# Designing a nanobody against a DUF3617 family protein

The target, a DUF3617 family protein from Alphaproteobacteria: MRILPPFALLSAALAWPAVSQAPGPLGAVERGQWELRSGDSPAGTVCLGDPFLLAQPQHGPQACTHEVISSDAHSVTVNYVCPGVGRGRTVLRVETPRLVQIDSQGLHNGTPFALRAQARKIGAC

The starting nanobody, numbered sequentially rather than by an antibody scheme: QVQLVESGGGLVQAGDSLRLSCAASGLTSNIDLMGWFRQAPGREREFVASITASGSTFYGTDSVKGRFAISRDNAKNTMYLQMNSLKPEDTAVYYCAALVSFGYGGLEFYWGQGTQVTVSS

This is the structural model for those sequences.
């Protein structure tokens, strides 16, 4: 008495998530454990799955929406909104798949911020 | 766009006061907030103070709270930072910033070129 769903007929011809949906250089950013630095000082680590998480360093890993405003060969500009907490505009410069420069500005709980950070992959999560 | 011009910086002695001005021009009707940031040599840019169009104020660190006062003249599109009891640690380039909101939740900061404040001991 096992009923197989009709979806068992789906084959390897399924369209995988297209790499072209990742904006420009952001699609090359590796998953894993990343360290954020402000100047020469460590500023924390994050287990990075969704590269858009690098767009919101002031707001951390909370759920926010992201919109790409522009992209070129090496950088992506992202607007993000964290409902009830704040919002920002971040330039991500992807120097390598393991090294991203972050320039982020916006509002956190009504207080303006402007920060620069470097994110570097340091290993696996 | 928005253009910002700072003035009022200079060289002073510890304990002195200075008043910085930031005049905004261009598409100024969209400015939601104006503020001051500062950057000392070898350090990251630091938030100092901000004021909204409605007059609400925020201050960055305890070291400036009570010594600095931000104000805004909306008719002149000009923001001021009164800096009292200056300390050598206040030495920095002071940048005026204006925050403009767009539809769909977007934000953009416009920055002045900065004005040097030097406080000698």
């Amino acid at each position: 008495m096992r009923i197989l769903p009709p979806f068992a007929l789906l084959s390897a011809a399924l369209a995988w998530p297209a790499v072209s949906q990742a904006p420009g250089p952001l699609g090359a950013v590796e998953r894993g454990q990343w360290e954020l630095r402000s100047g020469d000082s460590p500023a924390g680590t994050v287990c990075l799955g969704d590269p858009f998480l690098l767009a919101q360093p002031q707001h951390g890993p909370q759920a926010c929406t992201h919109e790409v405003i522009s992209s070129d060969a090496h950088s992506v500009t992202v607007n993000y909104v964290c409902p009830g907490v704040g919002r920002g505009r971040t330039v991500l410069r992807v120097e390598t798949p393991r090294l991203v420069q972050i320039d982020s500005q916006g509002l956190h709980n009504g207080t303006p911020f402007a920060l620069r950070a470097q994110a570097r992959k340091i290993g696996a999560c | 766009q928005v253009q910002l011009v700072e003035s009022g910086g200079g060289l002073v002695q510890a304990g002195d006061s200075l008043r910085l001005s930031c005049a905004a021009s261009g598409l100024t009707s969209n400015i939601d907030l104006m503020g001051w940031f500062r950057q000392a040599p070898g350090r990251e840019r630091e938030f100092v103070a901000s004021i909204t169009a409605s007059g609400s104020t925020f201050y960055g660190t305890d070291s400036v709270k009570g010594r600095f006062a931000i104000s805004r003249d909306n008719a002149k599109n000009t923001m001021y930072l009164q800096m009292n009891s200056l300390k050598p640690e206040d030495t920095a380039v002071y940048y005026c910033a204006a925050l403009v909101s767009f539809g769909y939740g977007g934000l953009e900061f416009y920055w002045g070129q900065g004005t040097q404040v030097t406080v000698s001991s």

All structures and binding outcomes here are computed predictions, and none has been measured.

## Trial 1

The binder's Glu108, in CDR3, forms a salt bridge with the target's Arg89. What does E108Y do?

The variant scores about level with the starting design, which remains the running best. Tyr108 lies against Arg89, and contact between the ring and the long arginine side chain may make up for the lost charge pair.

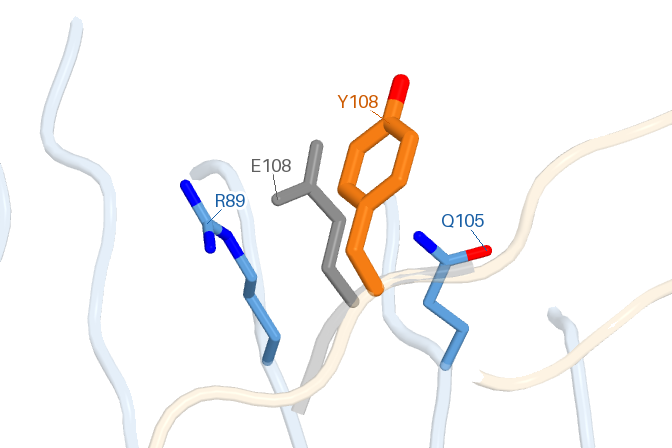
E108Y beside the target's Arg89 and Gln105, with the old side chain in gray, the new one in orange and target residues in blue. In every panel, a dashed line is a polar contact in that particular model; the text follows the consensus of the predictions, so the two can differ.

## Trial 2

Tyr104, in the binder's CDR3, only grazes the target's Glu67, Ile69 and Asn79. How does Y104F, which removes its hydroxyl, compare?

It is a poorer predicted binder and is set aside. The model cannot place it reliably on the target. The hydroxyl may help this loop edge face polar surroundings, but such faint contacts leave the cause unclear.

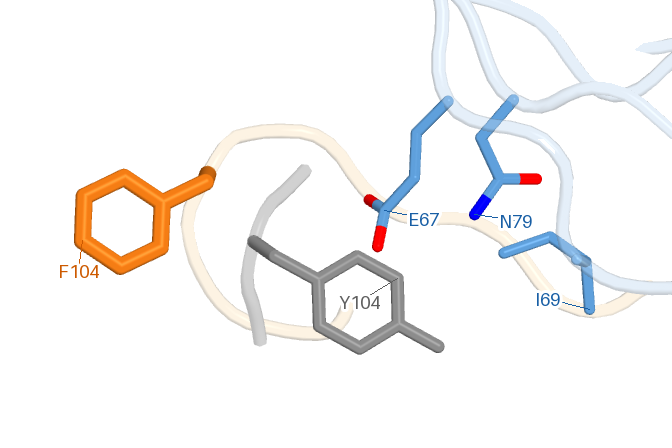
Y104F laid onto the earlier pose, near the target's Glu67, Ile69 and Asn79.

## Trial 3

The binder's Glu108 still pairs with the target's Arg89. What happens with E108W?

This swap is predicted to diminish binding and is dropped. No dependable binding arrangement emerges. Since tyrosine is tolerated, the difficulty is probably tryptophan's bulk or shape rather than the missing charge.

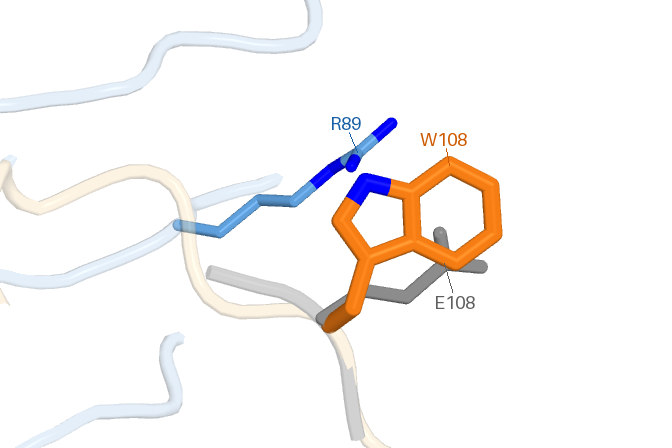
E108W laid onto the earlier pose, beside the target's Arg89.

## Trial 4

Leu99, in the binder's CDR3, rests against the target's Leu107. Does L99I, which moves the side chain's branch point, matter?

The variant scores far above the starting design and becomes the running best. Ile99 has no consistent target contact in this model, so the contacts do not explain the gain. Branching next to the backbone may help set the shape of CDR3.

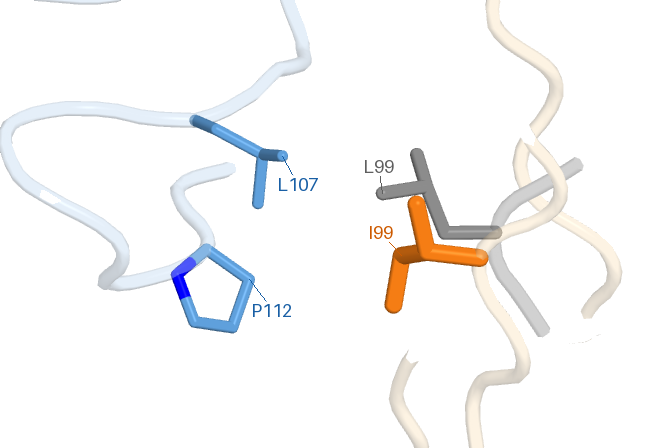
L99I with the target's Leu107 and Pro112.

## Trial 5

The binder's Ser50, in CDR2, sits against the target's Pro112. What is the effect of S50I?

It is predicted to diminish binding sharply, so serine stays. The variant's position on the target becomes uncertain. Although isoleucine suits proline chemically, there is probably too little room for it here.

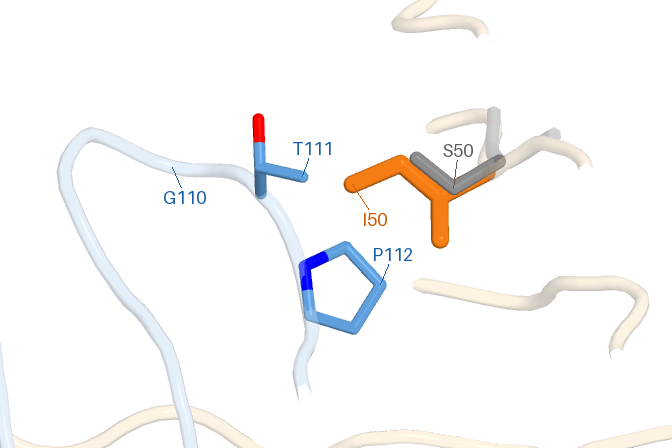
S50I laid onto the earlier pose, near the target's Gly110, Thr111 and Pro112.

## Trial 6

Phe109, in the binder's CDR3, contacts the target's Gln105, Gly106 and Pro112. How does F109Y fare?

It scores far below the running best and is discarded. The model finds no trustworthy placement for it. The phenyl ring likely occupies a snug site where an added hydroxyl would clash or be buried without a partner.

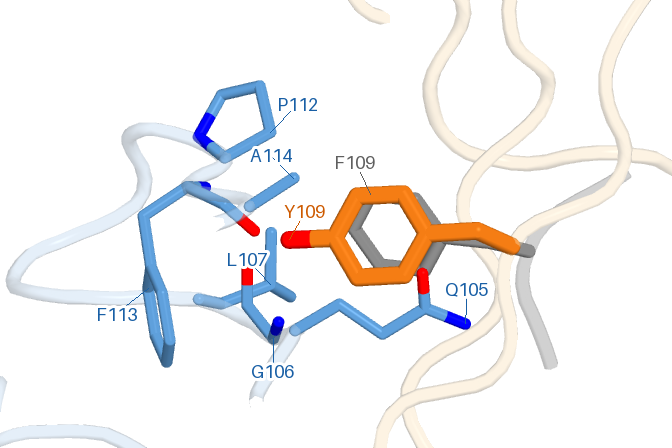
F109Y laid onto the earlier pose, among target residues including Gln105, Gly106 and Pro112.

## Trial 7

The binder's Ser29, in CDR1, has no regular target contact, while its Glu108 pairs with the target's Arg89. What do S29D and E108Y do together?

The pair is predicted to boost binding, and both swaps join L99I in the running best. Asp29 makes no lasting contact either, and Tyr108 again lies along Arg89. E108Y alone was neutral, but that was before L99I, and S29D is untested alone, so neither can take the credit.

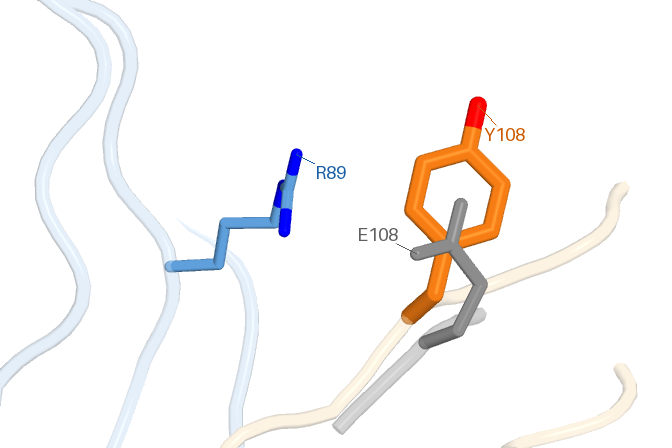
E108Y beside the target's Arg89.

## Trial 8

The binder's Phe109 touches the target's Gln105, Gly106 and Pro112. What follows from F109L, a smaller hydrophobic side chain?

The result is a much poorer predicted binder, and phenylalanine is retained. The modelled complex is unreliable. Together with the tyrosine result, this suggests that the site needs the phenyl ring's particular size and flatness.

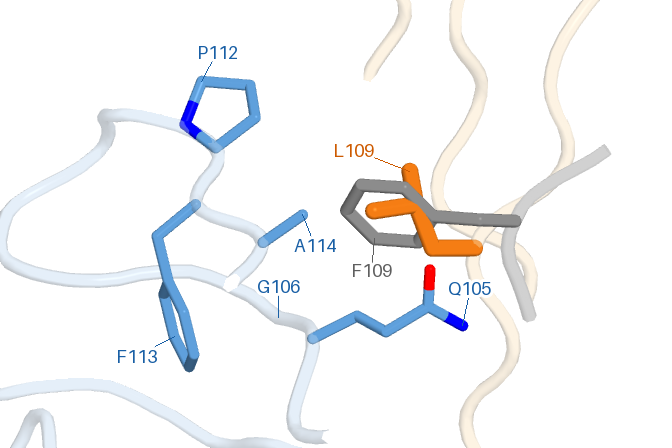
F109L among target residues including Gln105, Gly106 and Pro112.

## Trial 9

Leu33, in the binder's CDR1, touches the target's Leu107 and Pro112. How does L33I compare?

It scores above the running best and is carried forward. Ile33 keeps the contact with Leu107 but not with Pro112. Its shape may fit this hydrophobic patch better or leave room for neighbors, though the contacts alone do not account for the gain.

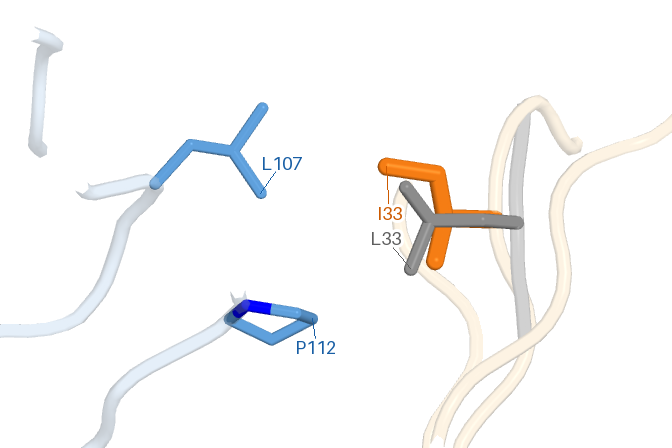
L33I with the target's Leu107 and Pro112.

## Trial 10

The binder's own Leu107, in CDR3, nestles against the target's Arg87, Gly106 and Leu107. What does L107F change?

Predicted binding is greatly diminished, and the swap is rejected. Phe107 touches the target's Arg87, Gly88 and Gly106 but misses its Leu107, while the binder's Tyr108 gains a hydrogen bond to the target's Arg89. The larger ring probably sits differently, giving up a leucine-to-leucine fit that the new bond cannot replace.

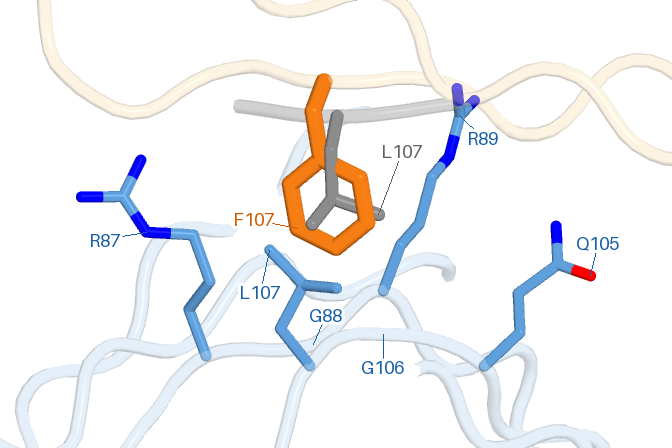
L107F among target residues including Arg87, Gly88, Gly106 and Leu107.

## Trial 11

Gly106 in the binder's CDR3 brushes the target's Asn79 and Arg87. What comes of placing an acid here with G106E?

The variant scores below the running best, so glycine remains. Glu106 meets the target's hydrophobic Ile69 and forms no salt bridge with Arg87. The binder's Trp111 also loses its packing against the target's Gln105, suggesting that replacing the flexible glycine shifts the wider fit.

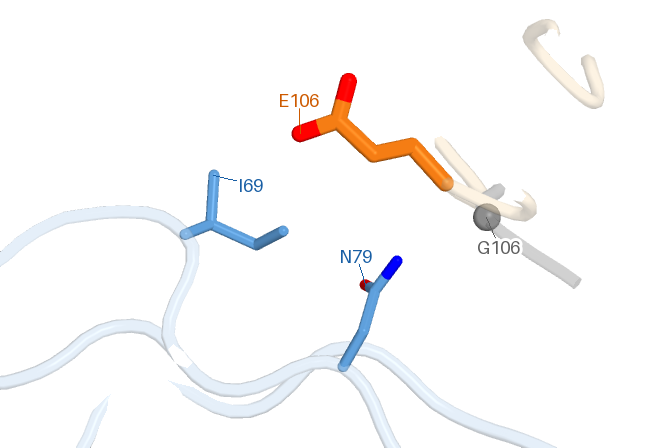
G106E near the target's Ile69 and Asn79.

## Trial 12

In the running best, the binder's CDR3 residue Ser101 makes only slight contact with the target's Arg87. How does S101W do?

It is a poorer predicted binder and is not kept. Trp101 still only skims Arg87. Elsewhere, the binder's Glu44 reaches the target's Gly39, and the backbone of its Gly105 hydrogen-bonds to the target's Asn79. These additions do not explain the decline, but the bulky ring may disturb the loop.

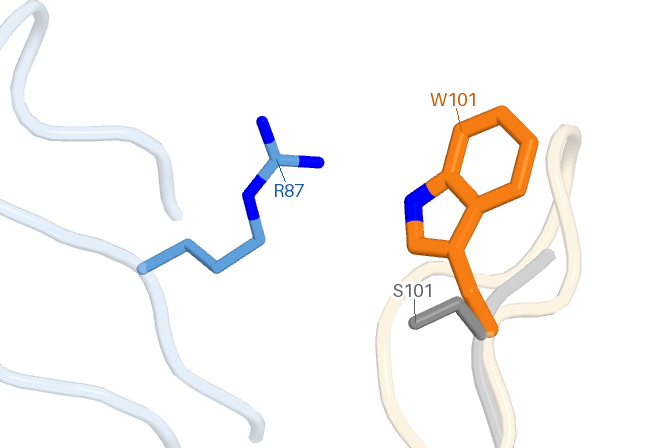
S101W beside the target's Arg87.

## Trial 13

The binder's Ile33 leans on the target's Leu107. What is the outcome of I33Y?

This variant scores far below the running best, which keeps isoleucine. Tyr33 still touches Leu107, but the binder's Phe109 loses contact with the target's Pro112. A large ring at position 33 probably crowds a patch that accommodates leucine or isoleucine.

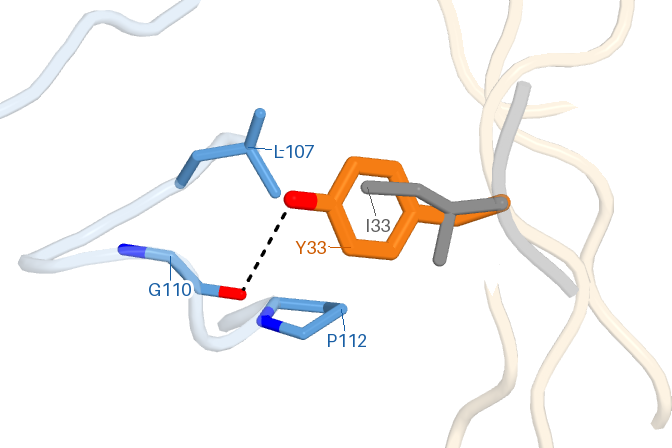
I33Y near the target's Leu107, Gly110 and Pro112.

## Trial 14

The binder's Ile33 contacts the target's Leu107, and its Ser101 lightly touches the target's Arg87. What happens when I33L and S101D are combined?

Together they are predicted to diminish binding, and neither is adopted. Leu33 touches Pro112 instead of Leu107, and Asp101 forms a salt bridge with Arg87. The binder also loses packing between its Ile99 and the target's Pro112, and between its Trp111 and the target's Gln105. Trial 9 suggests that restoring leucine contributes to the drop. The effect of S101D alone is unknown, but its salt bridge does not rescue the pair.

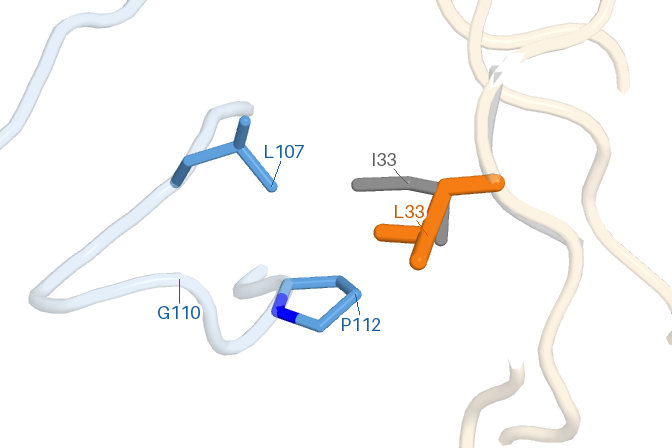
I33L near the target's Leu107, Gly110 and Pro112.

## Trial 15

The binder's Phe109 lies against the target's Gln105, Gly106 and Pro112. What does F109K bring?

It gives a far poorer predicted binder, leaving the running best unchanged. The nanobody adopts a different pose, in which Lys109 has no stable target contact. A flexible, charged chain seems unable to fill a site that also disfavors tyrosine and leucine.

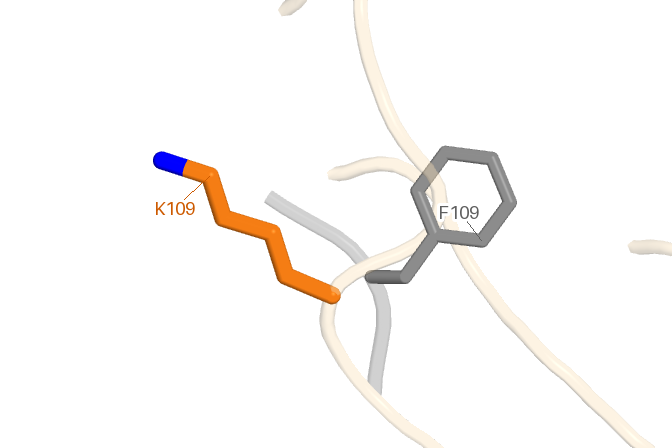
F109K, with the old binder laid onto the new pose and no target residue close enough to draw.

## Trial 16

The binder's Tyr108 lies along the target's Arg89. How does Y108Q compare?

Predicted binding is essentially unchanged, and the running best keeps tyrosine. Gln108 hydrogen-bonds to Arg89. This arginine appears to accept a salt bridge, a ring or a neutral hydrogen bond about equally well, provided the partner is less bulky than tryptophan.

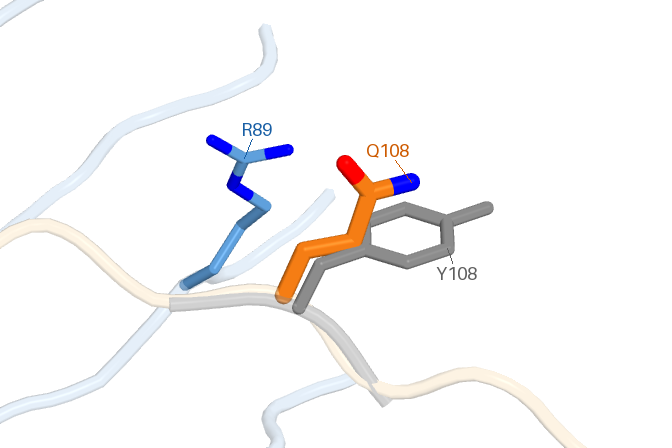
Y108Q beside the target's Arg89.

## The overall best design

The design from trial 9 carries S29D, L33I, L99I and E108Y. It scores far above the starting nanobody, and its interface is modelled with confidence.

Its sequence: QVQLVESGGGLVQAGDSLRLSCAASGLTDNIDIMGWFRQAPGREREFVASITASGSTFYGTDSVKGRFAISRDNAKNTMYLQMNSLKPEDTAVYYCAAIVSFGYGGLYFYWGQGTQVTVSS

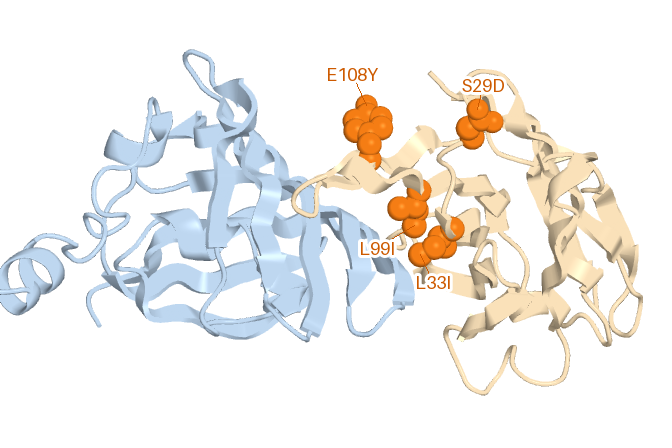
The whole final complex, with the target in pale blue, the binder in pale orange and the side chains that differ from the start as orange spheres.

## What this target wants from a binder

The predictions favor a close, largely hydrophobic fit over the target's stretch from Gln105 to Ala114. The binder's Phe109 covers Gln105, Gly106 and Pro112, and all three replacements tried are predicted to diminish binding greatly. The binder's framework supports it: Phe37 meets Pro112, Phe113 and Ala114, Phe47 meets Thr111 and Pro112, and Trp111 touches Ala114 and hydrogen-bonds to Gln105. These framework residues were not varied.

Around the target's Leu107 and Pro112, the predictions favor compact side chains on the binder: isoleucine at 33 and 99, leucine at 107 and a small serine at 50. Enlarging position 33, 50 or 107 carries a heavy predicted cost.

The polar edge offers more choice. The target's Arg89 accepts glutamate, tyrosine or glutamine at binder position 108, though tryptophan is disfavored. Near the target's Arg87, which hydrogen-bonds to the backbone of the binder's Gly105, the predictions favor keeping the binder's Ser101, Tyr104 and Gly106. Asp29 is carried along with no established role.

Overall, the predictions favor small adjustments of shape over added bulk, and a new hydrogen bond or salt bridge is no reason to give up the central packing.